# Designing a minibinder for a Pseudorhodoferax HPt domain

How can a small protein cover an oily patch that is surrounded by charge? That was the problem posed by this site on an HPt domain-containing protein from Pseudorhodoferax sp. Leaf274. Its largely helical surface mixes leucines and a valine with arginines, an aspartate and small polar residues. Burying hydrocarbon is generally favorable, but a charged or polar group stripped of its water needs a new partner.

Target sequence: MPVSFSLGLYRCVRDPALYMRLLMRFLTTRLTMPQDIHRLWSQGEQEEARRVVHSAISSLGTIGALPLADVARALHVAMSSDPAGVPAQLDAFTREHALAVAAIRQYVERQG

Starting binder, 70 residues: SEKIEKLIEGLREFAKNKPEDIKEFIEDLIESIKAKGDLELALKLVKNYADMLFDDDKKVLEYYIEKAEQ

Predicted structure:
């Protein structure tokens, strides 16, 4: 499952209103994240690309998007220690991001 | 209440040097803390978030949690 909603609710101390707000913020602030990272990296703004990935990891974990958080962590490490591996890790990130977005949209629609 | 306010202040200090989307995320947490008005629930929420952090960020947030608990 790309998102564990039960884990996300648990981490939000079973506050459904907070959890819904965090999911909506993900959809409004991180929708274009793979494209933004790809653009920054390909343009040579590698430190900024790494900062964008770094800033996301904890919030992804908090909402229960575990596979996405895992690939974000791997991408973050590759950006500093294995630049040749970044394209493959960015592909993995892009795939998991799309899955998380779809799952979150479906969950939000079902609540609403 | 005084400890809740100290925790909120610590969260805002933690957020000052973070990107805007993280500042907004932290304000969402603060709103939940204010709405509940329960120190034990507030600490649990912030500790859960701290567990998702790494490196110096985790240490800084844990410092603010400890200050609020004193």
């Amino acid at each position: 499952m790309p998102v564990s909603f039960s884990l996300g609710l648990y981490r939000c101390v079973r506050d459904p209103a907070l959890y819904m707000r965090l999911l909506m913020r993900f959809l409004t602030t991180r929708l274009t994240m793979p494209q933004d990272i790809h653009r920054l990296w390909s343009q040579g703004e590698q430190e900024e690309a790494r900062r964008v990935v770094h800033s996301a990891i904890s919030s992804l974990g908090t909402i229960g998007a575990l596979p996405l958080a895992d690939v974000a962590r791997a991408l973050h490490v590759a950006m500093s220690s294995d630049p040749a591996g970044v394209p493959a890790q960015l592909d993995a990130f892009t795939r998991e991001h799309a899955l998380a977005v779809a799952a979150i949209r479906q969950y939000v629609e079902r609540q609403g | 209440s005084e400890k809740i306010e100290k925790l909120i202040e610590g969260l805002r200090e933690f957020a000052k040097n973070k990107p805007e989307d993280i500042k907004e995320f932290i304000e969402d947490l603060i709103e939940s803390i204010k709405a509940k008005g329960d120190l034990e629930l507030a600490l649990k929420l912030v500790k859960n978030y701290a567990d998702m952090l790494f490196d110096d960020d985790k240490k800084v947030l844990e410092y603010y949690i400890e200050k609020a608990e004193q």

Every structure and outcome here was computed, with nothing measured in an assay.

In the starting model, the binder's second helix lay across the target's Leu18, Leu22, Arg21 and Arg25. Its third helix ran past the target's Arg11, Cys12 and Val13, and the following loop reached the target's His54, Ile57 and Ser58. Each mutant was made from, and compared with, the best design up to that point, called the parent.

1. Mutating leucine 29 to phenylalanine appeared to improve predicted binding. In the binder's second helix, Leu29 had touched only the target's Leu18, whereas the new ring rested against both Leu18 and Leu22. The binder's Tyr49 also gained a hydrogen bond to the target's Ser58. The larger nonpolar side chain plausibly filled the space over the leucines more completely. This mutant became the parent.

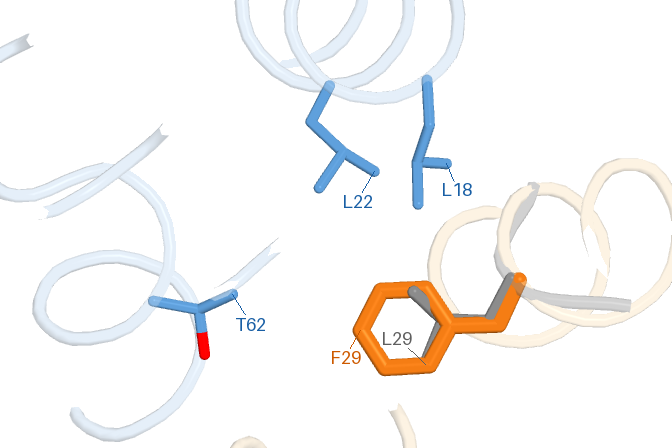
Leucine 29 to phenylalanine beside the target's Leu18, Leu22 and Thr62, with the old side chain in gray, the new one in orange and target residues in blue. Only one of the repeated predictions is pictured each time, with dashes for its possible hydrogen bonds; the description keeps to bonds found in a majority of the models.

2. Three mutations were made together: glutamate 24 to tyrosine, leucine 41 to phenylalanine and lysine 44 to tryptophan. The predicted outcome was a steep decline in binding. In the parent, the binder's Glu24 formed a salt bridge with the target's Arg25, while its Lys44 lay against the target's Val13 and its Leu41 grazed that valine. The mutant could not be placed reliably on the target. Crowding near the valine and loss of the charge pair were both possible causes, and the parent was retained.

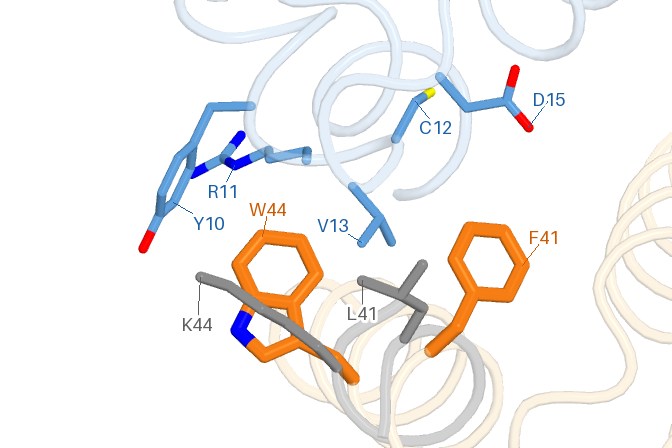
Lysine 44 to tryptophan and leucine 41 to phenylalanine, near the target's Tyr10, Arg11, Cys12, Val13 and Asp15.

3. Phenylalanine 25 to tyrosine, asparagine 48 to aspartate and methionine 52 to aspartate gave what was probably a much worse binder, by prediction. The binder's Tyr25 kept the old ring's contacts with the target's Leu22, Ser59 and Thr62. In the third helix, Asp52 formed a salt bridge with the target's Arg11 but no longer reached Gly61, and Asp48 lost the hydrogen bond to that arginine's backbone. The binder's Phe29, Leu45 and Leu53 also lost some packing. The new charge pair apparently could not offset these losses, though no single mutation could be blamed.

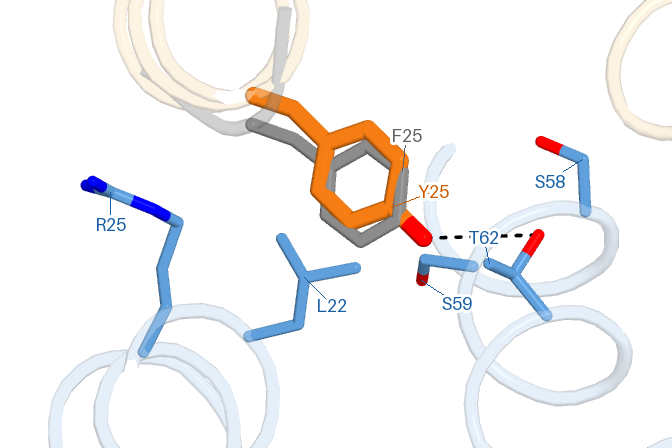
Phenylalanine 25 to tyrosine, with the target's Leu22, Arg25, Ser58, Ser59 and Thr62.

4. Combining phenylalanine 25 to isoleucine, aspartate 28 to phenylalanine and phenylalanine 54 to tyrosine appeared to have little effect on predicted binding. The binder's Ile25 held on to the target's Leu22 but fell short of Ser59 and Thr62. Its Phe28 lay against the target's Arg21 and Arg25, replacing salt bridges with packing, and its Tyr54 added a hydrogen bond to the target's His76. Other packing, against the target's Ser55 and Leu22, was lost, while a contact with Tyr10 appeared. Gains and losses may have cancelled, and the parent stayed.

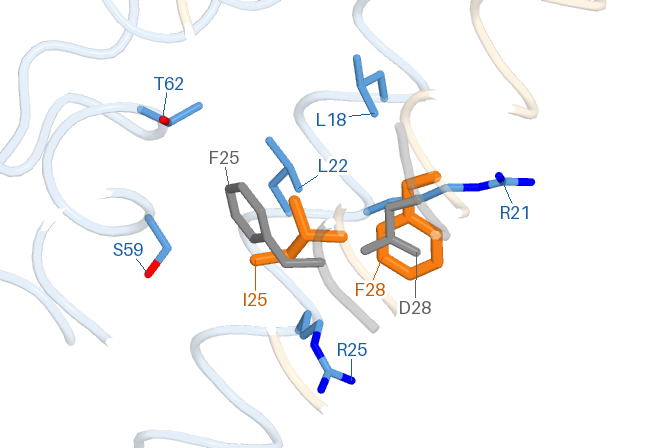
Aspartate 28 to phenylalanine and phenylalanine 25 to isoleucine, among the target's Leu18, Arg21, Leu22, Arg25, Ser59 and Thr62.

5. This mutant carried aspartate 28 to asparagine, leucine 53 to glutamate and aspartate 57 to tyrosine. Predicted binding fell sharply. The binder's Asp28 had paired with the target's Arg21 and Arg25, its loop residue Leu53 had rested on the target's Ser58, and its Asp57, in the fourth helix, had only brushed the target's His54. No trustworthy complex emerged. Removing the charge that faced the arginines, or putting one on a packed loop position, could each have been costly.

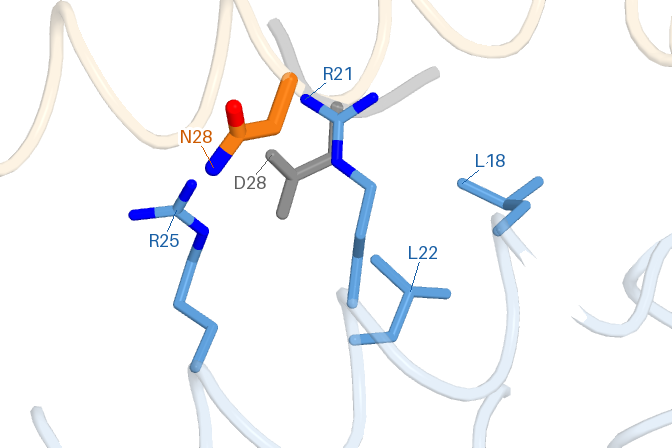
Aspartate 28 to asparagine, overlaid on the parent's pose, with the target's Leu18, Arg21, Leu22 and Arg25.

6. Aspartate 28 to glutamate, phenylalanine 29 to asparagine and phenylalanine 54 to tyrosine also made for a far weaker predicted binder. The model found no convincing placement for it. The binder's Tyr54 had been tolerated in mutant 4, and Glu28 preserved the charge, although on a longer side chain. That made Asn29 a natural suspect, since it offered a small polar amide to the target's Leu18 and Leu22, but it was never tested alone.

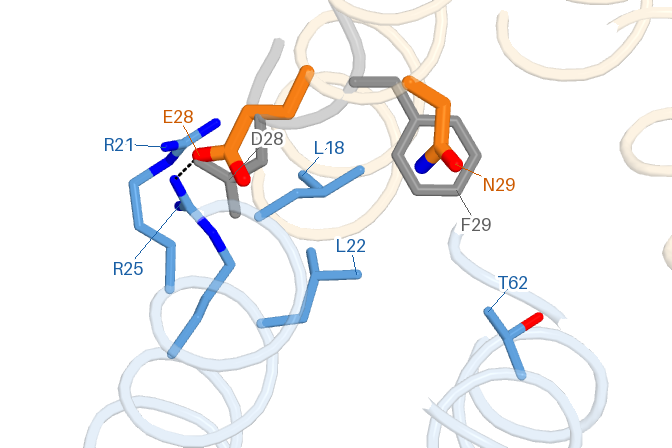
Aspartate 28 to glutamate and phenylalanine 29 to asparagine, near the target's Leu18, Arg21, Leu22, Arg25 and Thr62.

7. Leucine 45 to valine appeared to impair predicted binding severely. From the binder's third helix, Leu45 had touched the target's Cys12, Val13 and Leu18. Valine kept the cysteine and valine contacts but missed Leu18. Being nonpolar was apparently not enough here: the side chain also needed the length to reach that leucine. Valine's weaker preference for helices may have added to the cost.

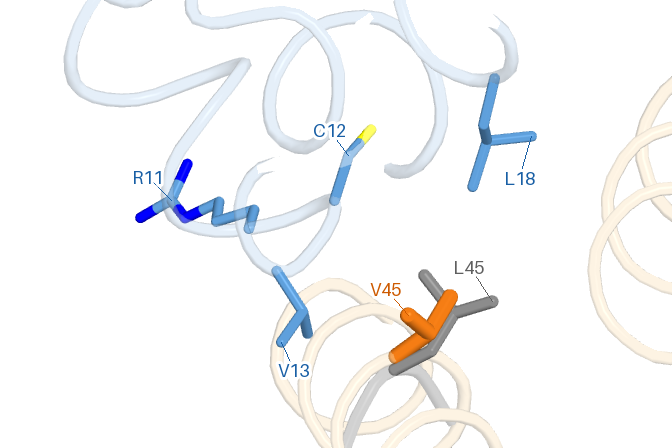
Leucine 45 to valine, with the target's Arg11, Cys12, Val13 and Leu18.

8. One mutation was made in the binder: methionine 52 to glutamine. The predicted outcome was an improvement in binding. Gln52, at the end of the third helix, retained methionine's packing against the target's Arg11, Ser58 and Gly61. It added a hydrogen bond to Arg11 and, through its backbone, another to the target's Arg73. Glutamine has roughly methionine's reach with a polar tip, so it probably satisfied the arginine while still filling the space, which the shorter aspartate in mutant 3 had not done. It was carried into the new parent.

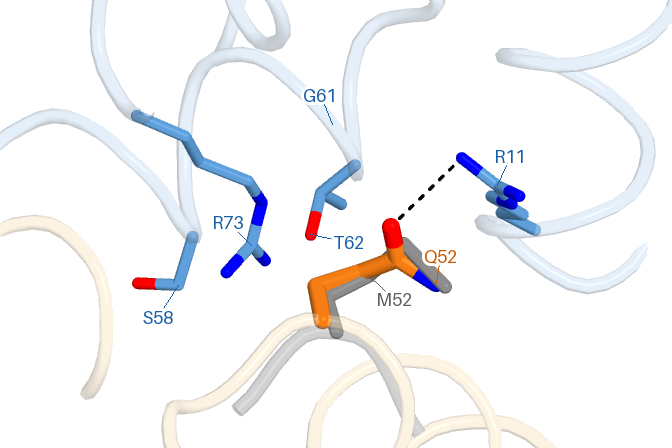
Methionine 52 to glutamine, with the target's Arg11, Ser58, Gly61, Thr62 and Arg73.

9. Leucine 45 to glutamate was, by prediction, probably a much worse binder. Its position on the target was too uncertain to read contacts from. In the parent's arrangement, the carboxylate would have faced the target's Cys12, Val13 and Leu18, none of which could balance its charge. Together with the valine result, this suggested that the binder needed both length and hydrocarbon character at this spot.

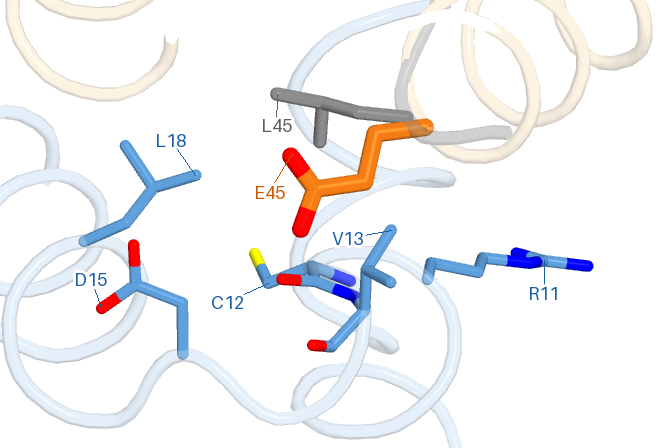
Leucine 45 to glutamate, overlaid on the parent's pose, with the target's Arg11, Cys12, Val13, Asp15 and Leu18.

10. Lysine 44 to glutamine appeared to leave predicted binding about the same. Both side chains lay against the target's Val13 from the binder's third helix. The contact probably depended on the slender carbon stem that they share, with little help from lysine's charge. The parent kept its lysine.

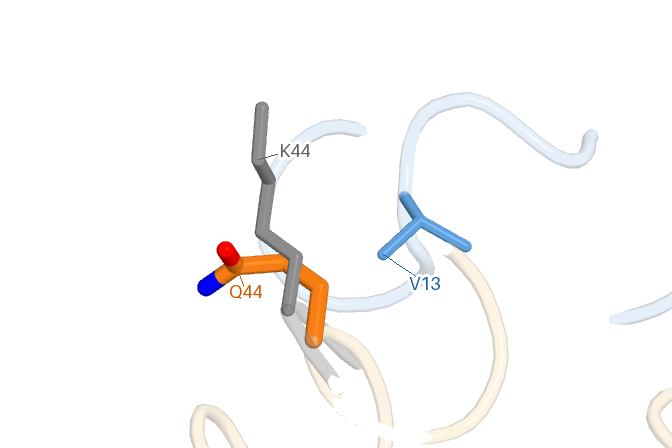
Lysine 44 to glutamine beside the target's Val13.

11. The same binder position was mutated again, lysine 44 to tyrosine. The outcome was a large decline in predicted binding, and the model could no longer settle on a pose. A rigid ring may have been hard to accommodate beside the target's Val13, where a flexible chain could bend aside. That reading also fitted mutant 2, which had tryptophan here.

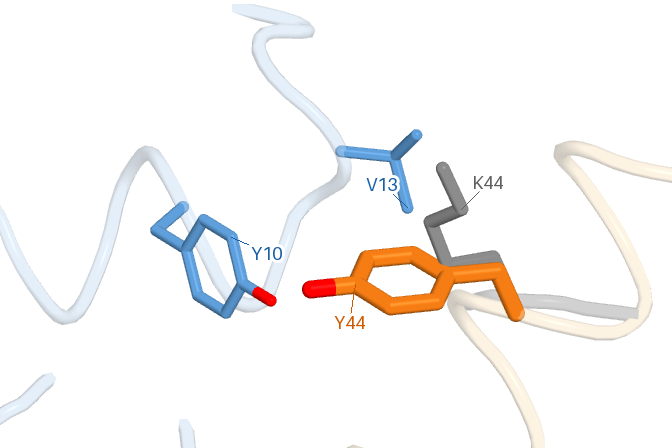
Lysine 44 to tyrosine, overlaid on the parent's pose, near the target's Tyr10 and Val13.

12. Aspartate 28 to tryptophan gave a far worse predicted binder. The indole touched the target's Leu18, Arg21 and Leu22, but the salt bridge to Arg25 was gone. Neighbors in the binder's second helix changed partners too: Glu24 lost its packing on the target's Arg25, Ser32 lost Leu18, and Phe25 exchanged Thr62 for Arg25. Because phenylalanine had been tolerated here within mutant 4, tryptophan's extra bulk probably mattered alongside the lost charge.

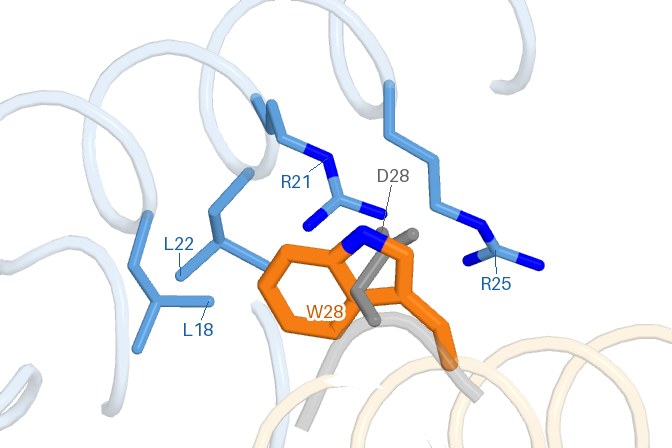
Aspartate 28 to tryptophan, with the target's Leu18, Arg21, Leu22 and Arg25.

13. Lysine 36 to aspartate appeared to weaken predicted binding greatly. Lys36, toward the end of the binder's second helix, had sat against the target's Asp15. The mutant had no dependable pose to inspect, but reversing the charge would have brought like charges together, making repulsion the simplest explanation.

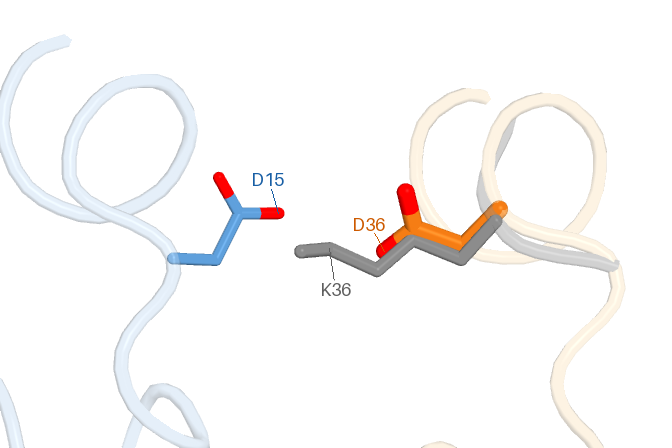
Lysine 36 to aspartate, overlaid on the parent's pose, beside the target's Asp15.

14. The binder received isoleucine 22 to threonine, glutamate 24 to glutamine and leucine 41 to alanine. The predicted outcome was better binding. Where Ile22 had simply rested against the target's Ser55, Thr22 formed a hydrogen bond to that residue's backbone. The binder's Gln24 stayed against the target's Arg25, with a hydrogen bond replacing the salt bridge, and its Ala41 largely withdrew from the target's Val13. A hydroxyl plausibly suited the polar surface at Ser55, but the credit belonged to the set, and all three mutations passed into the new parent.

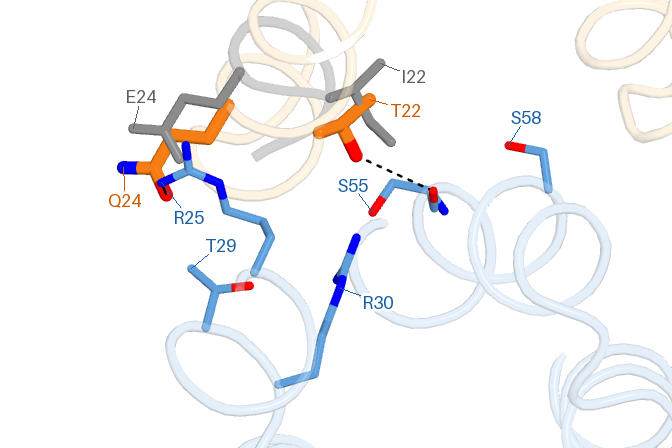
Glutamate 24 to glutamine and isoleucine 22 to threonine, with the target's Arg25, Thr29, Arg30, Ser55 and Ser58.

15. Glutamate 31 to threonine, phenylalanine 54 to tyrosine and aspartate 57 to methionine probably made a much worse binder, according to the prediction. The binder's Thr31 scarcely reached the target's Arg21, against which glutamate had packed. Its Tyr54 kept the target's Ile57 but traded His54 and His76 for Arg73, while its Met57 picked up His54. Farther away, the hydrogen bonds from the binder's Thr22 and Gln24 disappeared. The binder may have shifted as a whole, and the responsible mutation remained unclear.

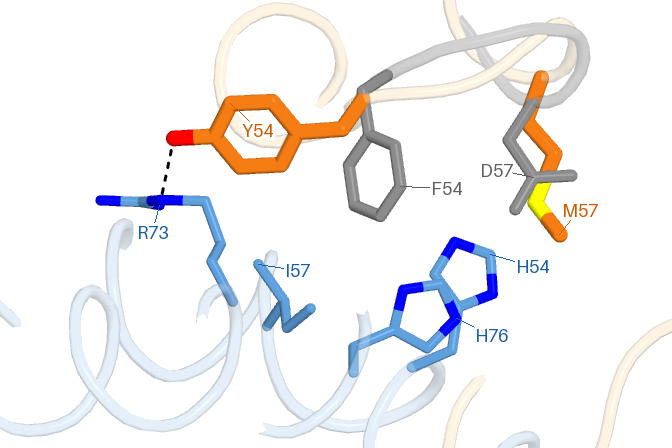
Phenylalanine 54 to tyrosine and aspartate 57 to methionine, with the target's His54, Ile57, Arg73 and His76.

16. Phenylalanine 29 to leucine, lysine 36 to phenylalanine and lysine 44 to asparagine together appeared to impair predicted binding. The binder's Phe36 touched the target's Val13 and Asp15 but gave up lysine's salt bridge to the aspartate, and its Ser32 lost a hydrogen bond to the same residue. Its Asn44 only skimmed Val13, although its Gln52 gained contact with the target's Thr62. Leu29 this time reached both of the target's leucines, so any advantage of phenylalanine probably lay in how fully it covered them. Leaving the target's Asp15 without polar partners may have contributed, and the parent stood.

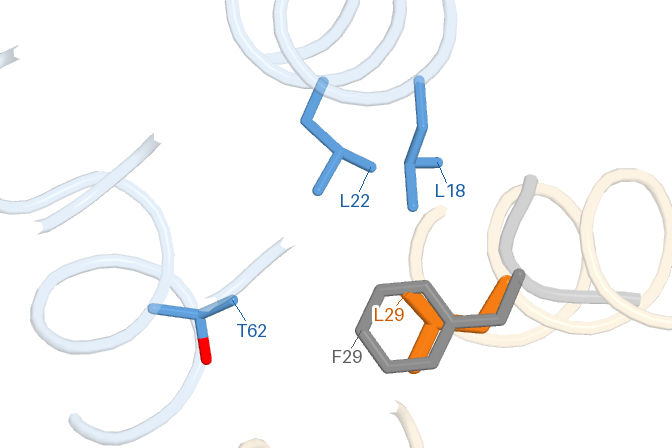
Phenylalanine 29 to leucine, with the target's Leu18, Leu22 and Thr62.

17. A single mutation was made: aspartate 28 to histidine. The predicted outcome was a decline in binding. The binder's His28 still packed against the target's Arg21 and Leu22, but a hydrogen bond to Arg25 replaced the salt bridges to both arginines. The binder's Asp21 picked up the target's Arg25 and Thr29, while Thr22 and Gln24 lost their hydrogen bonds and Pro19 left the target's Ser55. A mostly neutral ring seemed an incomplete substitute for a compact carboxylate.

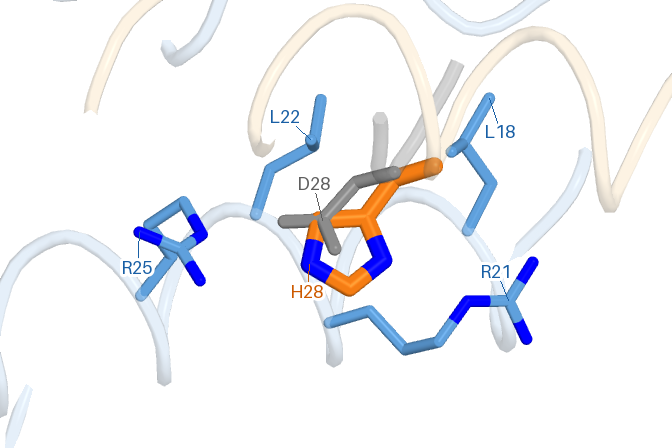
Aspartate 28 to histidine, with the target's Leu18, Arg21, Leu22 and Arg25.

The best design was mutant 14. It carried isoleucine 22 to threonine, glutamate 24 to glutamine, leucine 29 to phenylalanine, leucine 41 to alanine and methionine 52 to glutamine. It was predicted to bind far better than the starting design, and its interface was modelled with confidence.

Final binder: SEKIEKLIEGLREFAKNKPEDTKQFIEDFIESIKAKGDLEAALKLVKNYADQLFDDDKKVLEYYIEKAEQ

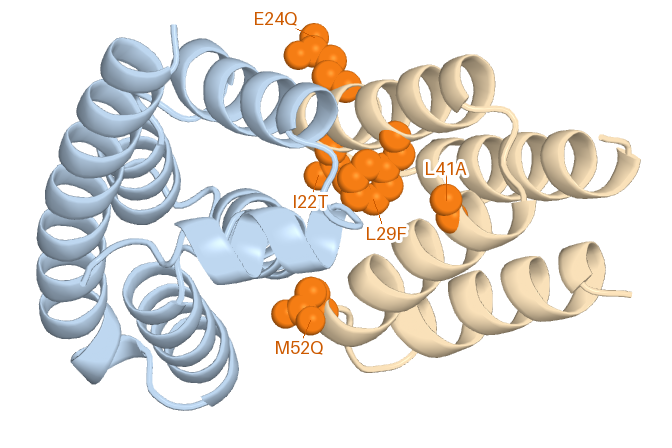
The final complex, with the target in pale blue, the binder in pale orange and the side chains that differ from the start as orange spheres.

For this target, the predictions favored a well-filled nonpolar center. The binder's Phe29 covered the target's Leu18 and Leu22, and its Leu45 spanned Cys12, Val13 and Leu18, where a shorter or charged side chain fared badly. The binder's Phe25 and Phe54 extended the packing to the target's Thr62 and Ile57, though neither was tested alone.

Around that center, the predictions favored polar side chains of the right length and charge. The binder's Asp28 paired with the target's Arg21 and Arg25, its Lys36 and Ser32 with Asp15, and its Gln52 and Asn48 with Arg11. Its Thr22 and Gln24, introduced together with Ala41, supplied hydrogen bonds to the target's Ser55 backbone and Arg25. Binder position 44 accepted a slim, flexible lysine or glutamine. The choices to avoid, on these predictions, were a large ring at binder position 44, tryptophan or histidine in place of its Asp28, and an acid at binder position 36 or 45.